# A nanobody against a tryptophan-bearing site on a Shewanella glutaredoxin domain

A tryptophan, with its broad indole ring, stands out from a loop of this glutaredoxin domain-containing protein from Shewanella. The site around it mixes hydrophobic side chains, acidic groups and accessible backbone. All structures and binding outcomes here are predictions, with no measured affinity behind them.

Target: MKEDNVKKIFILCVLFAIYQNWPLFPKKYDQTNEVVLYATDWCGYCEKARVFFDKNNIAYTEFDIEKSAEGRRRYENLGGDSIPLLDINGSIIRGYNERKMAQQLYEKR

Starting nanobody: EVQLVESGGGLVQTGDSLRLSCAASGSDTSYSPMAWFRQAPGKQRELVARVLWDGKTAYADFAKVRFTISRDTAKQTVYLQMSSLRPEDTAVYYCAVFRPQKFYWGQGTQVTVSS

Here is the predicted structure of the unmutated complex.
């Protein structure tokens, strides 16, 4: 093969290797987030929060504040009063607020 | 803006019954979950019972046998029937309504159960 063709093949292989490792590039949301959702099974905005996290592949721990004594205790210690209540990396979000949720998930460290 | 007014609290003896009422005004609460909470001195506020718009109820373990939550949608009122009262039931009882992501609270009514 001519030297120019060898270089073109090498560049394509490098680009292919980068493409094959695409999941290693930063995603819109940091995958190391620590997310806790305080919710109930009847709360409509709690369901919106679940859908948001699922759609964006965000892992979270959920406490049902009616069924979990630990969940209720944590919720009240955080001041309660709203559901959903979200603890995203230590930042408390009171109620569903997609802009604030996205900000805490995207901004970090 | 919704307003909640509790009534029916007071001083009673161990074993007595008491009915708390919570009247809602300022907004239609027919489709809102409503609840009773209580707070004893030095303790965190705790759920007693709640009722959903479809009539489904849930109770704290201590309340399952002795307390009954109900609502009269036409009167915009939720009730807590308490029976077999004990000194440990002494607390301020709060009515709450959930809309749409926040609990709104009444002023509370004192229940005191003497031994």
């Amino acid at each position: 093969m001519k030297e120019d063709n060898v270089k073109k093949i090498f560049i394509l292989c490098v680009l292919f290797a980068i493409y094959q490792n695409w999941p290693l590039f930063p995603k819109k949301y940091d995958q190391t987030n620590e997310v806790v959702l305080y919710a109930t099974d009847w709360c409509g905005y709690c369901e919106k929060a679940r859908v948001f996290f699922d759609k964006n592949n965000i892992a979270y721990t959920e406490f049902d504040i009616e069924k979990s004594a630990e969940g209720r205790r944590r919720y009240e210690n955080l001041g309660g009063d709203s559901i959903p209540l979200l603890d995203i990396n230590g930042s408390i979000i009171r109620g569903y607020n997609e802009r604030k949720m996205a900000q805490q998930l995207y901004e970090k460290r | 803006e919704v307003q909640l007014v509790e009534s029916g609290g007071g001083l009673v003896q161990t074993g007595d019954s008491l009915r708390l009422s919570c009247a809602a005004s300022g907004s239609d609460t027919s489709y809102s979950p409503m609840a009773w909470f209580r707070q004893a001195p030095g303790k965190q506020r705790e759920l007693v019972a709640r009722v959903l718009w479809d009539g489904k109820t849930a109770y704290a373990d201590f309340a399952k046998v002795r307390f009954t939550i109900s609502r009269d949608t036409a009167k915009q009122t939720v009730y807590l029937q308490m029976s077999s009262l004990r000194p440990e039931d002494t607390a301020v009882y709060y009515c709450a309504v959930f809309r749409p992501q926040k609990f709104y609270w009444g002023q509370g009514t004192q229940v005191t159960v003497s031994s």

Numbering runs sequentially along each chain, without an antibody scheme. The tryptophan is the target's Trp42, and the binder meets it with Pro33 of CDR1, Leu52 of CDR2 and Phe98 of CDR3. The binder's Gln101 and Phe103 hydrogen-bond to the backbone of the target loop carrying Asp81 and Ile83, while its Arg45 and Arg50 form salt bridges with the target's Glu76 and Glu66, respectively.

Every replacement is in the binder. Each variant is built on and compared with the current lead, initially the starting nanobody.

## CDR3 and the target loops

K102R is predicted to be neutral. The binder's Lys102 only grazes the target's Asp81 and Ser82, and arginine does the same, keeping the charge without forming a salt bridge. The binder's Trp53 gains contact with the target's Trp42, to no evident advantage. The lead is unchanged.

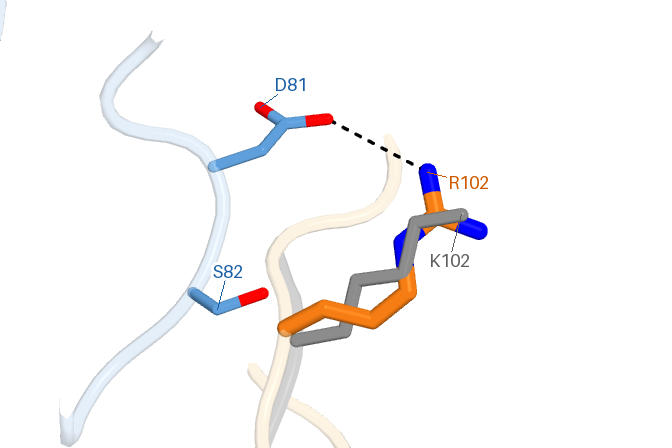
K102R beside the target's Asp81 and Ser82, with the old side chain gray, the new one orange and target residues blue. The close-ups each come from a single predicted structure, whose polar contacts are dashed; some don't hold up in repeat predictions, and the text doesn't count them.

F98V is expected to hurt binding severely. The binder's Phe98 lies against both Trp42 and Ile83 of the target, and with valine the complex cannot be modelled reliably. Valine is hydrophobic but short, and probably cannot span the two.

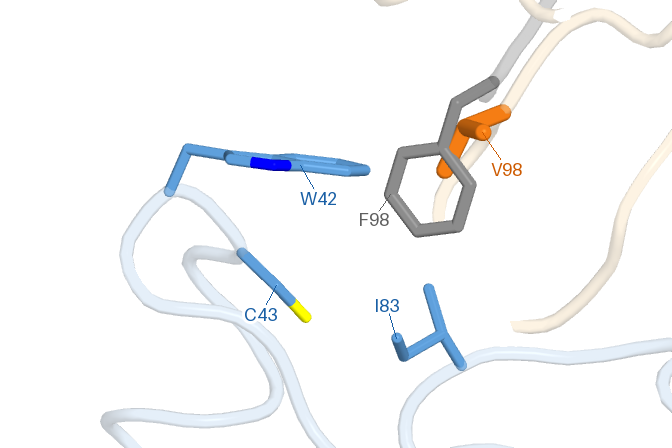
F98V with the target's Trp42, Cys43 and Ile83.

L52M/Q101W is predicted to be strongly deleterious, and no dependable binding geometry emerges. Leu52 normally rests on the target's Trp42. Gln101 fits against the target's Tyr45, Gly95 and Tyr96, hydrogen-bonding to the Tyr96 backbone through its side chain and to Ile83 from backbone to backbone. An indole may be too bulky there, though the methionine could also contribute.

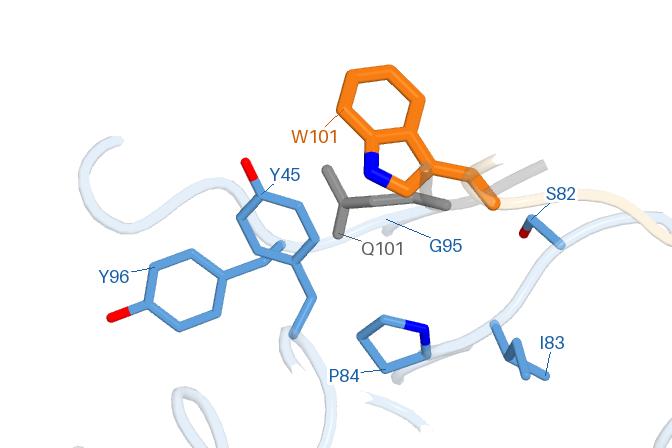
Q101W among the target's Tyr45, Ile83, Gly95 and Tyr96.

F98D is expected to give a much weaker binder. The ring between the target's Trp42 and Ile83 becomes a small carboxylate, and the model settles on no credible complex. Lost nonpolar surface and the cost of burying a charge are both plausible causes.

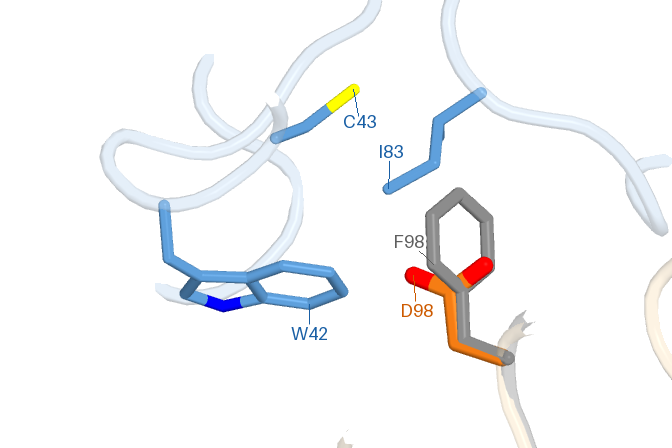
F98D, overlaid on the lead's pose, with the target's Trp42, Cys43 and Ile83.

P33L/F103L is predicted to impair binding greatly, leaving the docking uncertain. In the lead, Pro33 touches the target's Trp42, while Phe103 covers its Asp81 and Ile83 and shares a backbone hydrogen bond with Asp81. Leucine offers neither proline's rigidity nor phenylalanine's flat face, and either loss could matter.

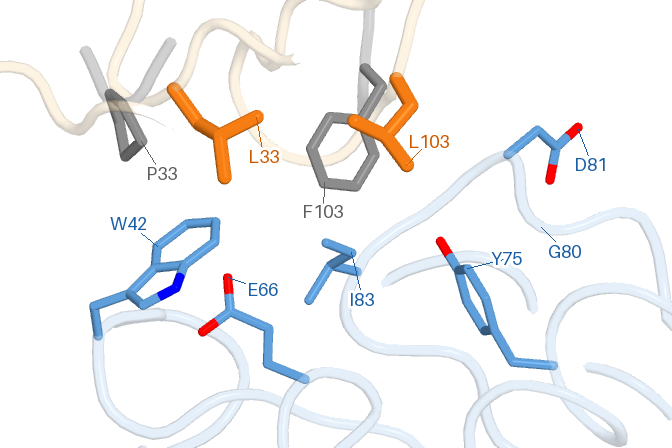
P33L/F103L with the target's Trp42, Asp81 and Ile83.

## CDR2, CDR3 and the surroundings of Trp42

K56R/F103W is predicted to be beneficial. Neither lysine nor arginine at position 56 holds a lasting contact with the target. Trp103 gives up phenylalanine's interactions with the target's Asp81 and Ile83 and meets Trp42, as does the binder's Trp53. The binder's Gln44 and Trp105 lose their hydrogen bonds to the target's Asn77 and Asp81, respectively, and its Arg50 no longer nestles against Glu66, though that salt bridge survives.

Fuller aromatic enclosure of Trp42 may outweigh these losses, but neither replacement is tested alone. This variant becomes the current lead, and both are carried forward.

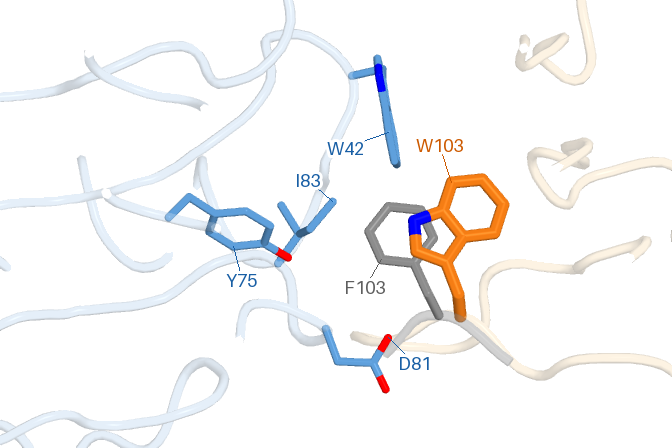
F103W with the target's Trp42, Tyr75, Asp81 and Ile83.

R50L is expected to hurt badly. Leucine cannot reproduce Arg50's salt bridge with the target's Glu66, and no trustworthy complex is found. This single replacement suggests that the charge pair helps hold the binder in position.

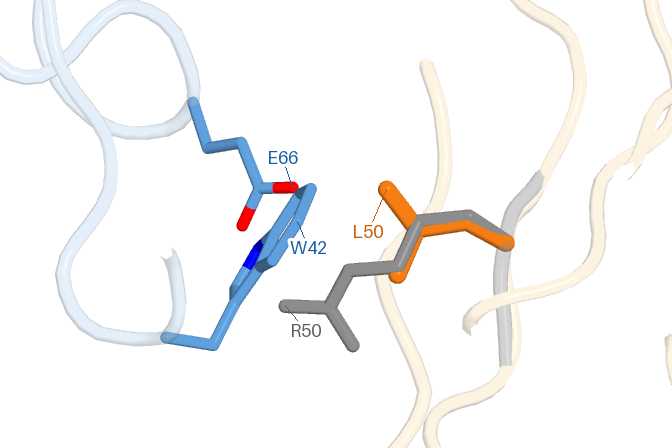
R50L, overlaid on the lead's pose, with the target's Trp42 and Glu66.

With F98A, predicted binding falls sharply and the binder has no well-defined placement. A methyl group in place of the ring would leave a gap between the target's Trp42 and Ile83. Alanine adds no charge, so losing the ring appears to be damaging in itself.

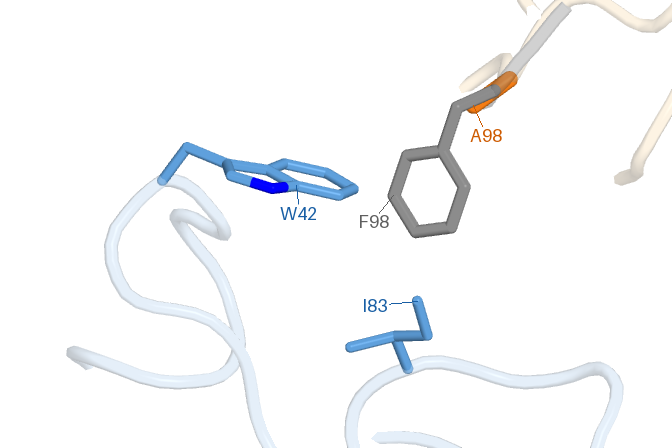
F98A, overlaid on the lead's pose, with the target's Trp42 and Ile83.

Q101D/K102R is predicted to be highly deleterious, with no reliable docking. Aspartate is shorter than Gln101 and lacks its amide donor, so it may fail to bond with the target's Tyr96 backbone. Lys102, which in this lead lies against the target's Ser82, undergoes the milder chemical change, but the pair cannot separate the effects.

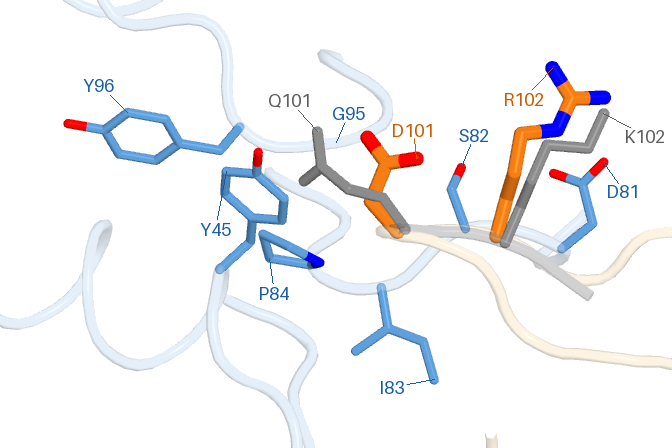
Q101D/K102R with the target's Tyr45, Asp81, Ser82 and Tyr96.

L52E/P100G is expected to bind far more weakly, and its modelled arrangement is doubtful. Glutamate brings charge to where Leu52 meets the target's Trp42. Glycine removes the proline ring that touches the target's Tyr45 in this lead and probably loosens CDR3 as well.

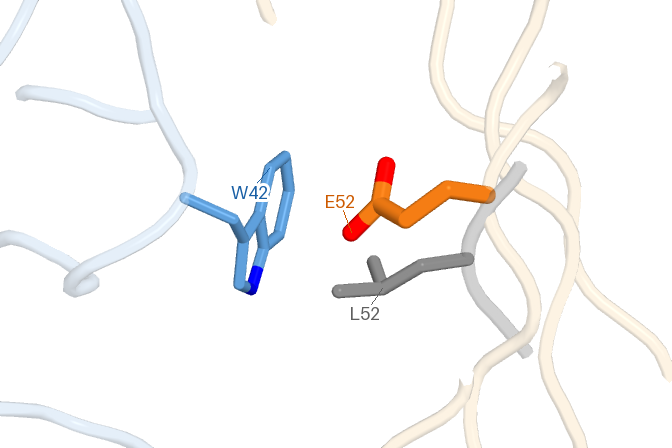
L52E beside the target's Trp42.

F98Y/K102N is predicted to impair binding severely, yielding no convincing complex. Tyrosine keeps the ring but adds a hydroxyl, for which there may be no room or partner by the target's Trp42 and Ile83. Asparagine meanwhile shortens and neutralizes the side chain beside the target's Ser82.

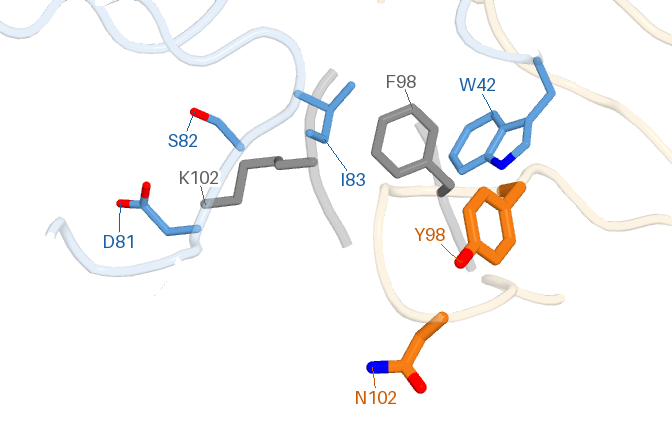
F98Y/K102N with the target's Trp42, Asp81, Ser82 and Ile83.

L52V/F98Y is also expected to be a much weaker binder, again without a settled geometry. Both replacements alter side chains touching the target's Trp42. Tyr98 is shared with the preceding variant, which casts suspicion on its hydroxyl without isolating it.

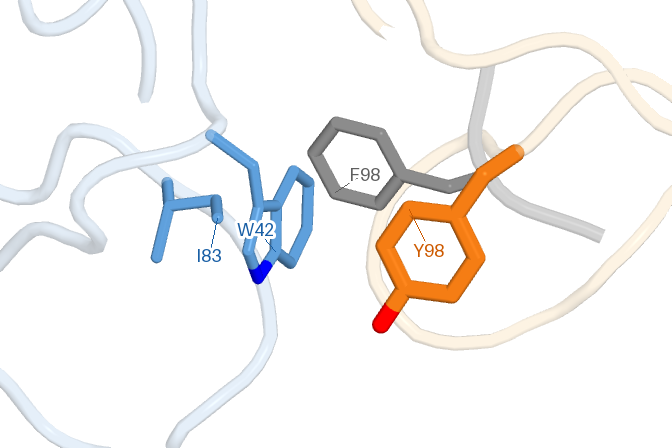
F98Y with the target's Trp42 and Ile83.

For L52I/Q101E, the predicted effect is strongly deleterious, and the interface cannot be resolved. Isoleucine shifts the branch point of the side chain facing the target's Trp42. Glutamate preserves Gln101's length but trades its amide for a charged group that cannot donate a hydrogen bond, possibly a poor match for the target's Tyr96 backbone.

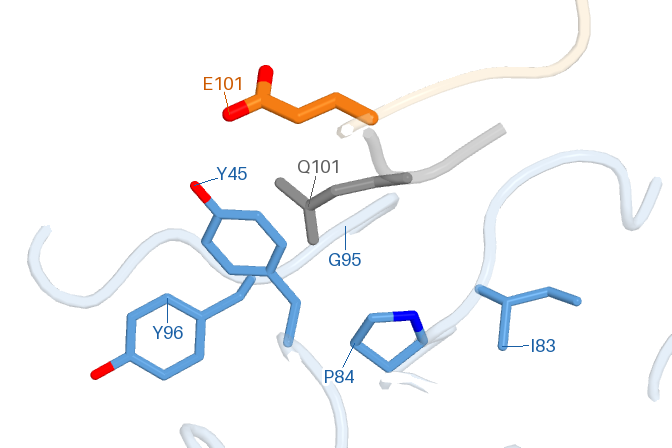
Q101E, overlaid on the lead's pose, with the target's Tyr45, Ile83, Gly95 and Tyr96.

R50I is predicted to weaken binding drastically. Like leucine, isoleucine leaves the target's Glu66 without its salt-bridge partner, and the docking becomes unreliable. The agreement points to a need for arginine's charge or reach.

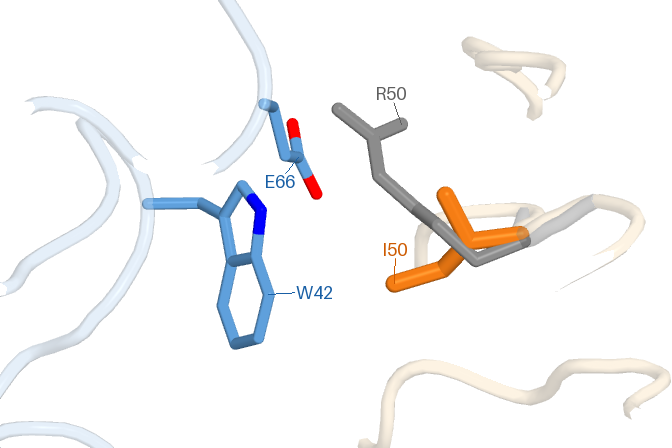
R50I, overlaid on the lead's pose, with the target's Trp42 and Glu66.

## The hydrophobic patch and its polar rim

F98E/Q101S is expected to be very harmful, and no plausible complex results. Glutamate puts charge into the nonpolar space by the target's Trp42 and Ile83. Serine can hydrogen-bond, but is probably too short to follow Gln101 to the target's Tyr96. Either could account for the outcome.

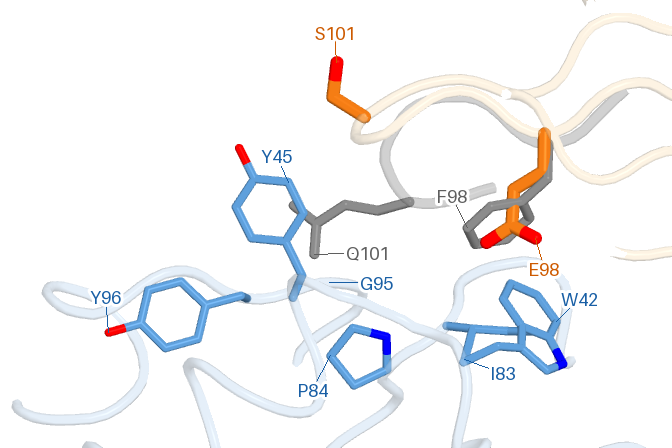
F98E/Q101S, overlaid on the lead's pose, with the target's Trp42, Tyr45, Ile83 and Tyr96.

P33G/L52V is predicted to be deleterious, though less severely. Val52 still touches the target's Trp42, but Gly33 loses proline's contact with it, and so does the binder's Trp53. A new salt bridge from the binder's Arg56 to the target's Asp41 apparently cannot make up for the thinner cover. Since this variant still docks with Val52, tyrosine looks the likelier problem in L52V/F98Y.

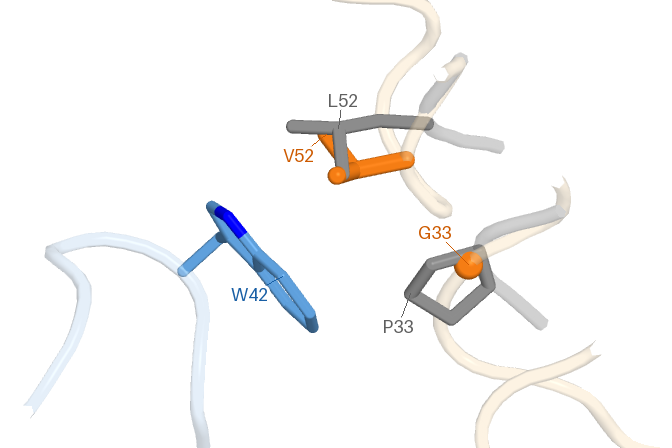
P33G/L52V around the target's Trp42.

F98L/Q101E is expected to impair binding heavily, with the binder's position left uncertain. Leucine offers hydrophobic bulk but no aromatic face to the target's Trp42 and Ile83. Glutamate again removes the amide near the target's Tyr96, so leucine cannot be judged separately.

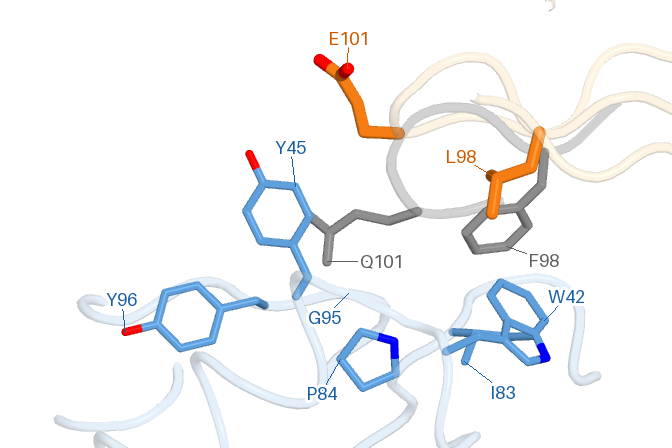
F98L/Q101E with the target's Trp42, Tyr45, Ile83 and Tyr96.

K102R, made on the K56R/F103W lead, is predicted to improve binding. Where lysine lay against the target's Ser82, arginine lies against Asp81 and forms a salt bridge with it, although the binder's Pro100 loses touch with the target's Tyr45. The same replacement was predicted to be neutral in the starting nanobody, where the binder's Phe103 and Trp105 engaged Asp81. Their release of that residue may have made it available to arginine. This variant becomes the current lead.

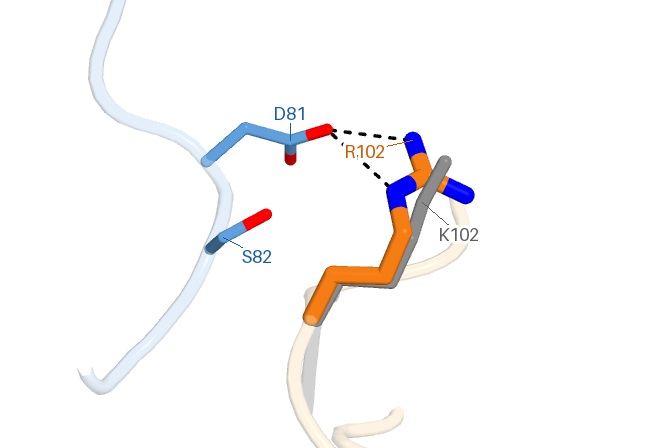
K102R beside the target's Asp81 and Ser82.

F98V, on this lead, is expected to hurt greatly. Shortening the side chain between the target's Trp42 and Ile83 again leaves no dependable complex. The added tryptophan contacts and salt bridge do not seem to substitute for the phenyl ring.

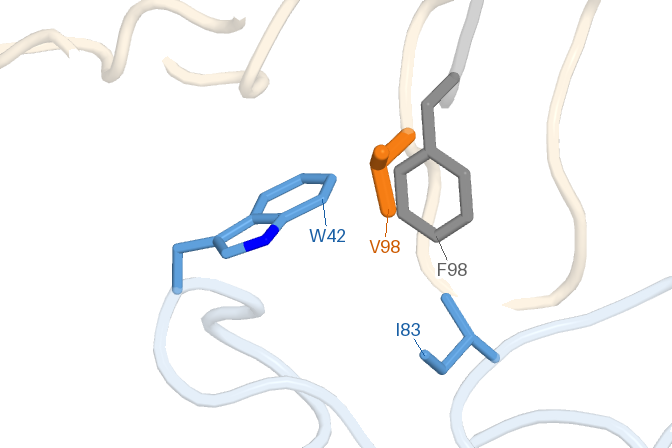
F98V with the target's Trp42 and Ile83.

## What the target wants from a binder

The best design overall is K56R/K102R/F103W. It is predicted to be a far stronger binder than the starting nanobody, with moderate confidence in the modelled interface.

Final nanobody: EVQLVESGGGLVQTGDSLRLSCAASGSDTSYSPMAWFRQAPGKQRELVARVLWDGRTAYADFAKVRFTISRDTAKQTVYLQMSSLRPEDTAVYYCAVFRPQRWYWGQGTQVTVSS

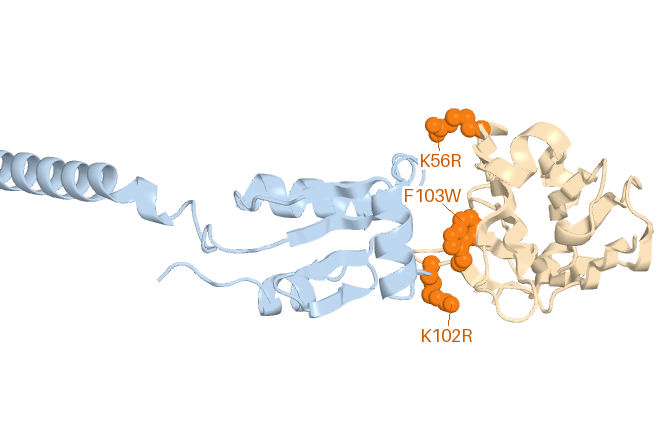
The whole final complex, with the target pale blue, the binder pale orange and side chains that differ from the start as orange spheres.

The predictions favor surrounding the target's Trp42 with nonpolar side chains, here the binder's Pro33, Leu52, Trp53, Phe98 and Trp103. Phenylalanine at position 98, which also reaches the target's Ile83, has the firmest support. Trp103 is favored only as tested, together with Arg56.

At the rim, the predictions favor arginine at binder position 50 for the target's Glu66 and, on the K56R/F103W background, at position 102 for Asp81. Glutamine appears to suit position 101, beside the target's Tyr45, Gly95 and Tyr96, though it is only ever replaced alongside another residue.

The clearest things to avoid are small or acidic side chains at binder position 98 and aliphatic ones at position 50. On the weaker evidence of paired replacements, the predictions also discourage tyrosine at 98, giving up the amide at 101, and trimming the side chains that enclose the target's Trp42.